The target is a gammaproteobacterial 8-oxo-dGTP diphosphatase.

Target sequence: MKVVHVAVGVISRGTDIFITLRPDNVHQGGKWEFPGGKVEEGETLLEALSRELAEEVGIDVISTQPITIITHDYGDKIVKLDVHSVSEFTGEPHGKEGQLSKWINVHQLDASDFPEANVPIITALKQQ

Starting minibinder: NNEEIQAILKVLTEIIEMLEEIIDDLLRQLNQVPPGSEEAQRLKRQVARARRMKFFFKRLFYAFYNLQ

Predicted structure:
């Protein structure tokens, strides 16, 4: 059984959260998401987030703090979403790969705009 | 047109997924060799090249995606 460890970065500046648009598939539309990616073999969570966020949104991460871990069992693999807040960084977040992106006030987050798997992240953020 | 764009996006998705598999395999190989060895250095260069290719195709994907 394979476990896929995914680092998820909730980039914040005050009460504003940076989110990117993830295409649903090759069609138009999509869902908003938090940037991140696989924790590669030999990486800590911080190393993976630092690498992924520099590549995807063009920031240099200084530190992170854990928020939650969300586990999904897909039968042939288990995906562990390791969600950290990222409030200490340098650079200006942007869609470095060409993805659409925006800042949104945490209280304006709408869970229906995100994949169902990410709803617990939204809930956690709104309770702070 | 949008049908042609969708076909291109599908191909780009497949290329990106293939590059992710290549990177995974290279990283597994890298983990099995002595740090600092010549083989480790060669594998690191291959990982870096594959990552640059993946970044290029992701940018291309979004360029076409944003045309819709």
């Amino acid at each position: 059984m394979k476990v896929v460890h995914v680092a998820v970065g909730v980039i914040s500046r005050g009460t504003d959260i940076f989110i990117t648009l993830r295409p649903d598939n090759v069609h138009q539309g999509g869902k908003w998401e938090f940037p991140g990616g696989k924790v590669e073999e030999g990486e800590t969570l911080l190393e993976a987030l630092s690498r992924e966020l520099a590549e995807e949104v063009g920031i240099d991460v200084i530190s992170t703090q854990p928020i939650t871990i969300i586990t999904h069992d897909y039968g042939d693999k288990i995906v562990k979403l390791d969600v950290h807040s990222v409030s200490e960084f340098t650079g200006e977040p942007h869609g470095k790969e060409g993805q659409l992106s925006k800042w949104i006030n945490v209280h304006q987050l709408d869970a229906s705009d995100f994949p169902e798997a990410n709803v617990p992240i939204i809930t956690a953020l709104k309770q702070q | 047109n949008n049908e042609e764009i969708q076909a291109i996006l599908k191909v780009l998705t497949e290329i990106i997924e293939m590059l992710e598999e290549i990177i995974d395999d290279l990283l597994r190989q890298l983990n099995q060799v002595p740090p600092g060895s010549e083989e480790a250095q060669r594998l690191k260069r291959q990982v870096a090249r594959a990552r640059r290719m993946k970044f290029f195709f992701k940018r291309l994907f979004y360029a076409f995606y944003n045309l819709q």

Every structure and every effect on binding reported here comes from computation, not experiment.

## Step 1: L27V and R28H

As a result of L27V and R28H, both in the binder's first helix, predicted affinity increases. Leu27 rests against target Glu40, whereas the shorter Val27 touches both Glu40 and Glu41. Arg28 only grazes Glu41, but His28 hydrogen-bonds to it, and binder Asn31 gains a hydrogen bond to its backbone. Closer engagement of this acidic loop probably helps, though neither swap can be credited alone. The variant becomes the incumbent, the design that later swaps build on.

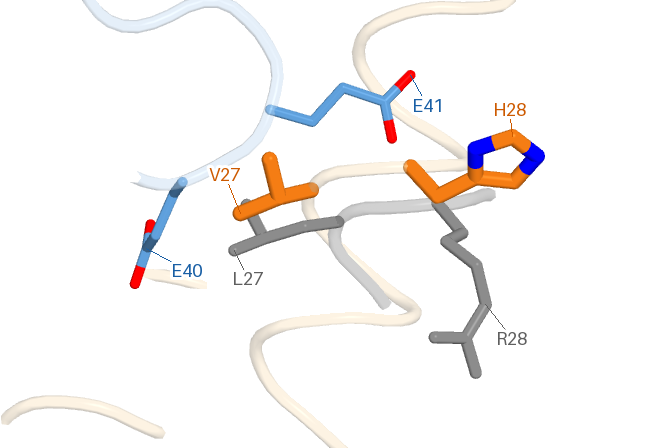
L27V and R28H beside target Glu40 and Glu41, with old side chains in gray, new ones in orange and target residues in blue. These views use one predicted model apiece and draw its polar contacts as dashes; the discussion ignores those that don't recur across predictions.

## Step 2: E21M, V27A and Y65W

The variant with E21M, V27A and Y65W shows a predicted gain in affinity. In the first helix, position 21 makes no lasting contact before or after, and Ala27 only brushes target Glu40 and Glu41. In the second, Tyr65 touches target Pro23 and hydrogen-bonds to the backbone of target Gln28; Trp65 gives up that bond but covers both Leu21 and Pro23, a nonpolar patch suited to its broad ring.

Binder His28 now also leans on target Glu41, binder Asn31 shifts its hydrogen bond from that residue's backbone to its side chain, and binder Arg51 loses a salt bridge to target Glu40. The swaps' contributions cannot be separated, and all three are kept.

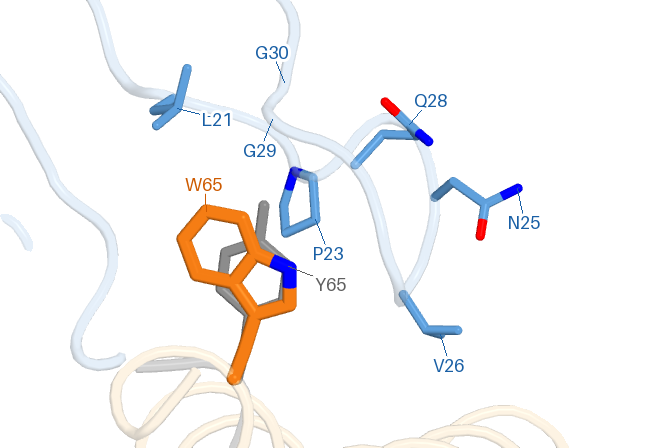
Y65W with nearby target residues, including Leu21, Pro23 and Gln28.

## Step 3: Q6E, N31R and W65A

As a variant of the incumbent, the design with Q6E, N31R and W65A is predicted to be a far weaker binder. Glu6, in the first helix, grazes target His27, where Gln6 has no stable contact. Arg31 still touches target Glu41 but lacks the hydrogen bond of Asn31, and Ala65 keeps target Pro23 while losing Leu21. Binder Arg51 and Lys58 gain salt bridges to target Glu40 and Glu56, respectively, without compensating. Removal of the large ring is a plausible but unisolated cause. The incumbent stays.

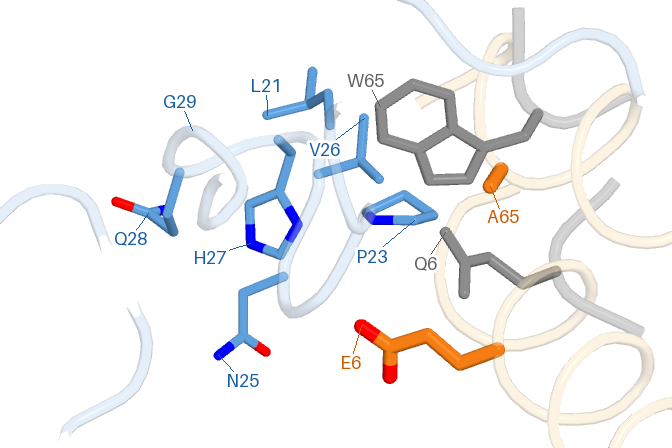
W65A and Q6E with target residues including Leu21, Pro23 and His27.

## Step 4: D24S

Against the target, the D24S form is predicted to perform better than the incumbent. Asp24, in the first helix, forms a salt bridge with target Lys38 but also lies near the like charge of Glu40. Neutral Ser24 hydrogen-bonds to both, and binder Ile23 comes to rest against Glu40. A hydroxyl can donate and accept hydrogen bonds, so it probably suits this mixed-charge site better than a carboxylate. D24S is carried forward.

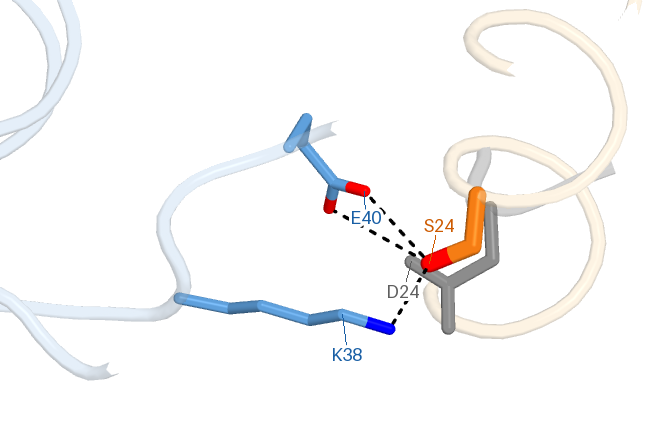
D24S beside target Lys38 and Glu40.

## Step 5: K58L

K58L renders the binder much less potent in the prediction. Lys58, in the second helix, lies against target Glu97 and forms a salt bridge with it. The variant cannot be placed reliably on the target, so its contacts are unknown. Leucine offers the carboxylate no partner, which suggests that the charge pair helps anchor the helix. Lys58 is retained.

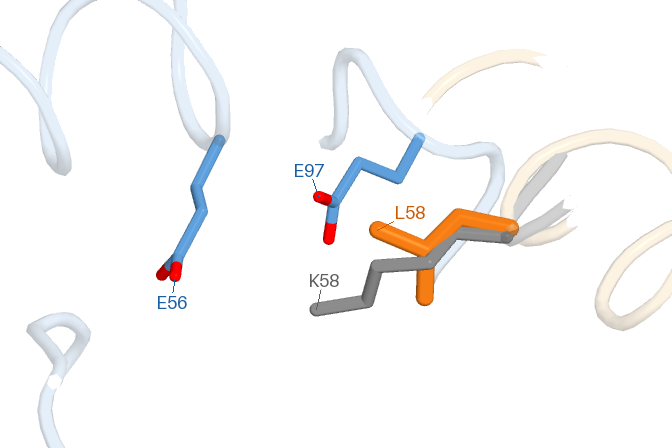
K58L, overlaid on the earlier design's pose, with target Glu56 and Glu97.

## Step 6: A27D

As a result of A27D, predicted affinity falls sharply. Ala27 sits at the edge of contact with target Glu40 and Glu41, and the aspartate variant has no dependable binding geometry. Repulsion from the two glutamates is the likely reason. The swap is dropped.

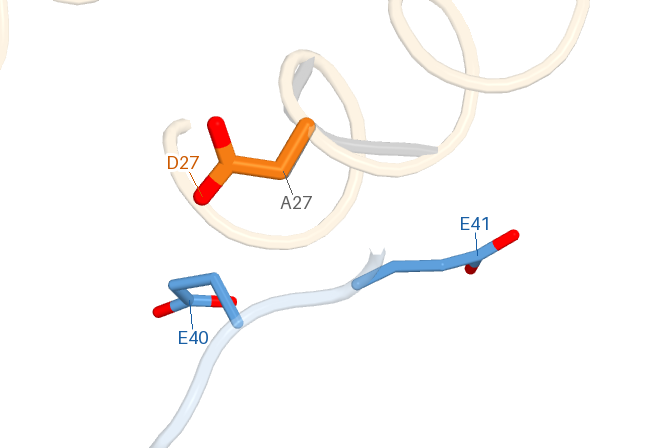
A27D, superimposed on the earlier design's pose, with target Glu40 and Glu41.

## Step 7: L9F, A27L and F61G

The variant with L9F, A27L and F61G shows a predicted loss in affinity. Position 9, in the first helix, stays clear of the target. Leu27 presses on target Glu40, while binder Ile23 loses its contact there and Ser24 loses both hydrogen bonds. In the second helix, Gly61 gives up the contact of Phe61 with target Pro23. New salt bridges, from binder Glu20 to target Lys38 and binder Lys58 to target Glu56, do not offset the loss. Leucine may crowd its neighbors and glycine may loosen the helix, but neither effect is isolated. None of the swaps is kept.

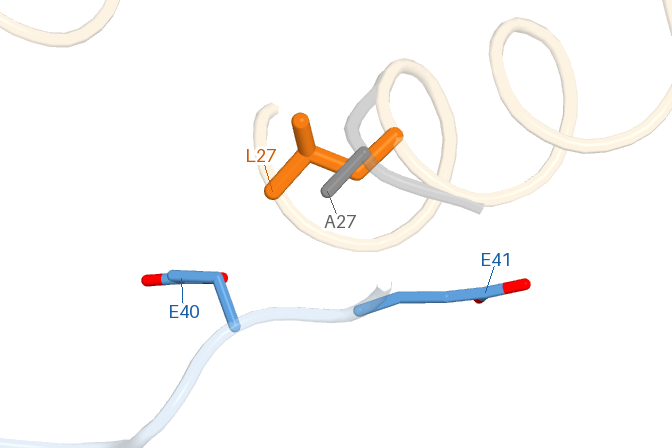
A27L beside target Glu40 and Glu41.

## Step 8: N66S

As a variant of the incumbent, N66S is predicted to be about as effective a binder. Asn66, near the end of the second helix, hydrogen-bonds to the backbone of target Gly98, whereas the shorter serine makes no lasting contact. The bond appears to contribute little. The incumbent is unchanged.

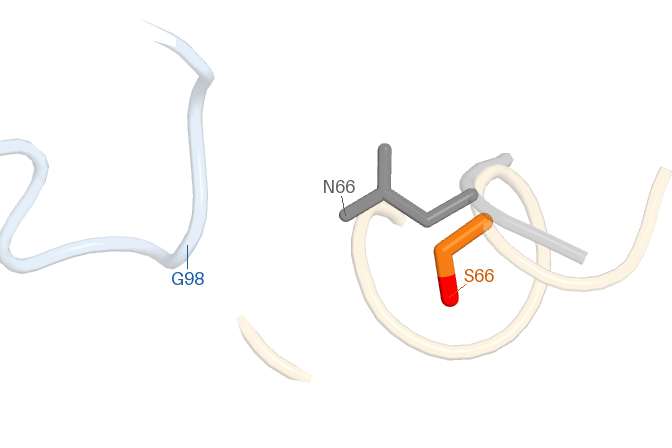
N66S beside target Gly98.

## Step 9: F55Y

Against the target, the F55Y form performs on a par with the incumbent in the prediction. Either ring, projecting from the second helix, lies against target Lys96 and Glu97. Tyrosine adds a hydrogen bond to the Lys96 backbone, which may merely replace one with water. Phe55 stays.

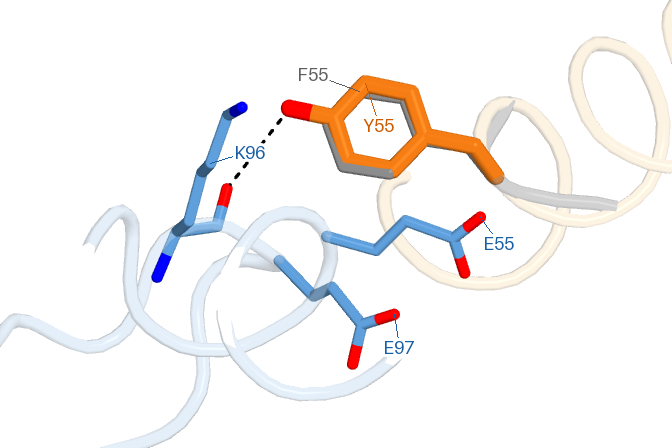
F55Y with target Glu55, Lys96 and Glu97.

## Step 10: F61Y

F61Y renders the binder neither more nor less potent, as modelled. Both rings touch target Pro23, and the added hydroxyl finds no partner on the target. The swap is not adopted.

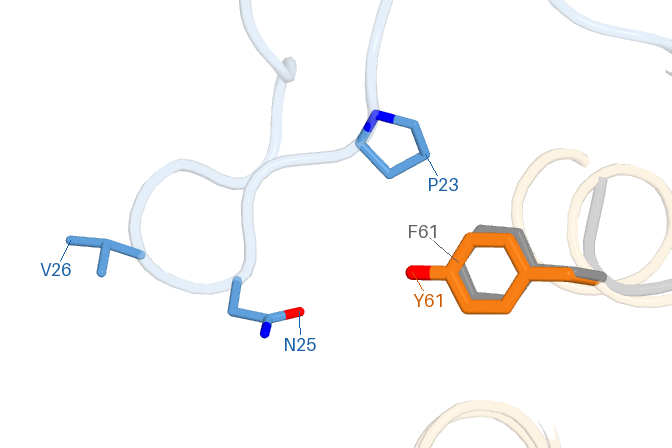
F61Y with target Pro23, Asn25 and Val26.

## Step 11: Y62H

With Y62H, predicted affinity holds. In the second helix, histidine keeps the contacts that tyrosine makes with target Pro23, Glu97, Gly98 and Gln99. A smaller flat ring therefore seems sufficient between these two loops. The incumbent keeps Tyr62.

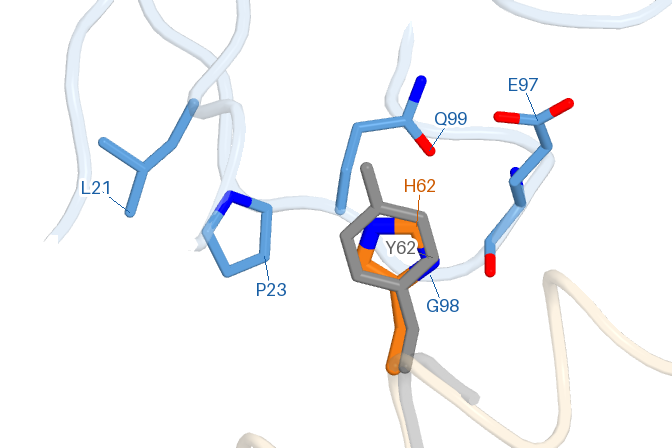
Y62H with target residues including Pro23, Glu97, Gly98 and Gln99.

## Step 12: H28R and W65Y

The variant with H28R and W65Y shows essentially no change in predicted affinity. Arg28 still touches target Glu41, but the hydrogen bonds to it from binder positions 28 and 31 disappear. Contact with target Glu40 passes from binder Ile23 to Ala27. Tyr65 keeps the tryptophan's contact with target Pro23 and adds a hydrogen bond to the backbone of target Asp24. Gains and losses may cancel, or each may be small. Neither reversion is kept.

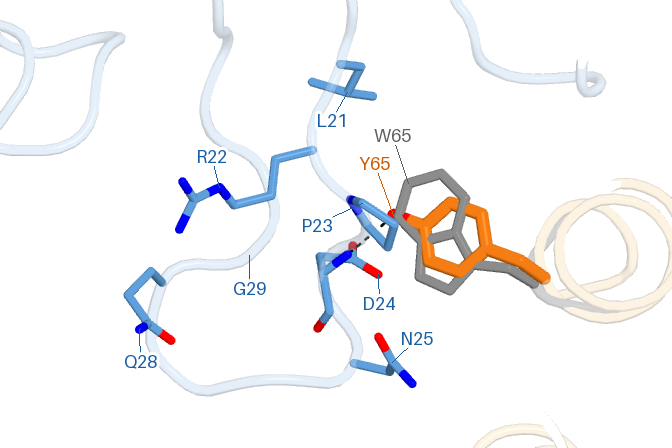
W65Y with target residues including Leu21, Pro23 and Asp24.

## Step 13: F61L

As a variant of the incumbent, F61L is predicted to be a stronger binder. Leu61 loses the phenylalanine's contact with target Pro23, but binder Trp65, one helical turn away, gains contacts with target Arg22 and Gly30. The benefit is probably indirect: leucine may let the tryptophan settle against the target while supporting the helix, as glycine would not. This variant becomes the incumbent.

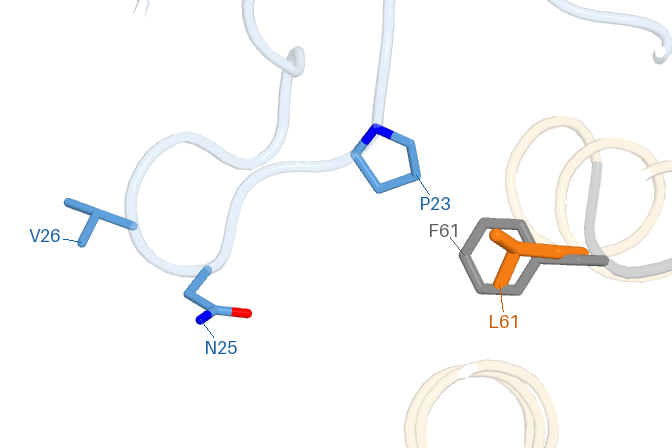
F61L with target Pro23, Asn25 and Val26.

## Step 14: R51Y, R59F and Y62K

Against the target, the form with R51Y, R59F and Y62K is predicted to perform far worse than the incumbent. All three swaps lie in the second helix. In the incumbent, binder Arg51 touches target Arg51 despite their like charges, Arg59 hydrogen-bonds to the backbone of target Lys96 and contacts Glu97, and Tyr62 spans target Pro23 and Glu97 through Gln99. The variant yields no trustworthy placement. Losing both a positive charge and a ring beside Glu97 could explain this, but no single swap can be blamed. All are discarded.

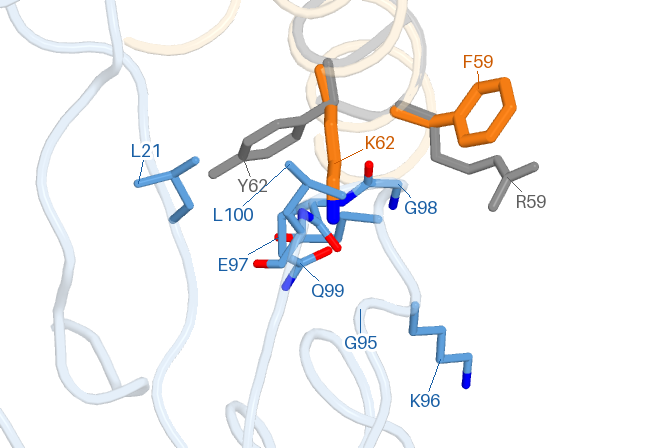
Y62K and R59F, overlaid on the earlier design's pose, with target residues including Lys96, Glu97, Gly98 and Gln99.

## Step 15: N31V

N31V leaves the binder's predicted potency about the same. Valine preserves the contact with target Glu41 but cannot form the asparagine's hydrogen bond, which thus appears dispensable. Asn31 stays.

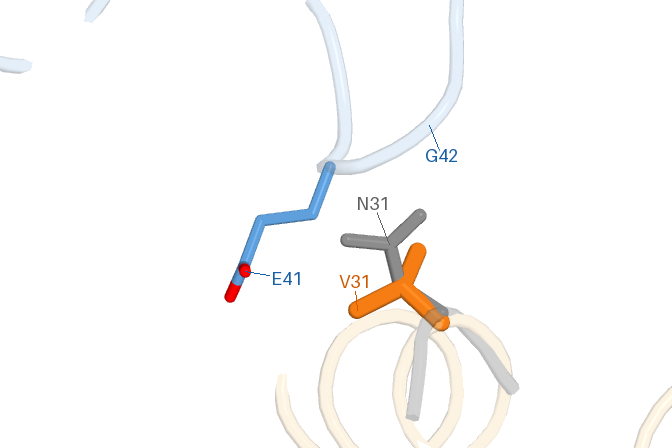
N31V beside target Glu41 and Gly42.

## Step 16: Q32N

With Q32N, predicted affinity holds. Both amides, in the first helix, only skim target Glu41, so shortening the side chain changes little. The incumbent stands.

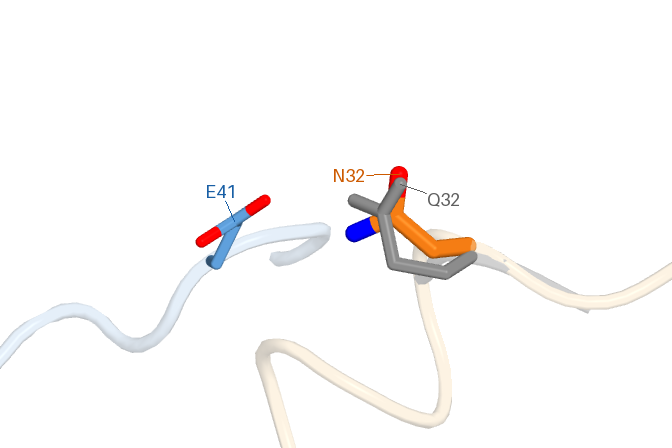
Q32N beside target Glu41.

## Final design and target preferences

The best design is the variant from step 13, which differs from the start by E21M, D24S, L27A, R28H, F61L and Y65W. It is predicted to bind far better than the starting design, and its interface is modelled with confidence.

Final sequence: NNEEIQAILKVLTEIIEMLEMIISDLAHQLNQVPPGSEEAQRLKRQVARARRMKFFFKRLLYAFWNLQ

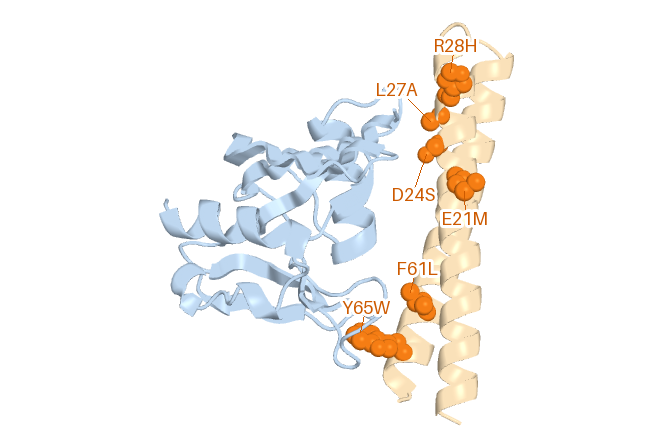
The final complex, with the target in pale blue, the binder in pale orange and side chains that differ from the start as orange spheres.

On the first helix, facing target Lys38, Glu40 and Glu41, the predictions favor a neutral hydrogen-bonding serine at binder position 24 and a small, uncharged residue at 27. Ile23 and His28 add contacts, although the evidence for histidine comes only from combined swaps, and positions 31 and 32 tolerate the single swaps tried.

On the second helix, they favor a positive charge at 58 to pair with target Glu97, and leucine over an aromatic residue at 61. Rings at 55, 62 and 65 cover the target loops around Pro23 and Glu97, with some latitude in which ring is used. Arg59 also engages the Glu97 loop but is not tested alone.

The predictions argue most clearly against acidic side chains near target Glu40 and Glu41, and against replacing Lys58 with a nonpolar residue. More tentatively, they disfavor bulk at 27, glycine at 61 and removal of the rings at 62 or 65. An extra hydrogen bond or salt bridge does not by itself ensure a predicted gain.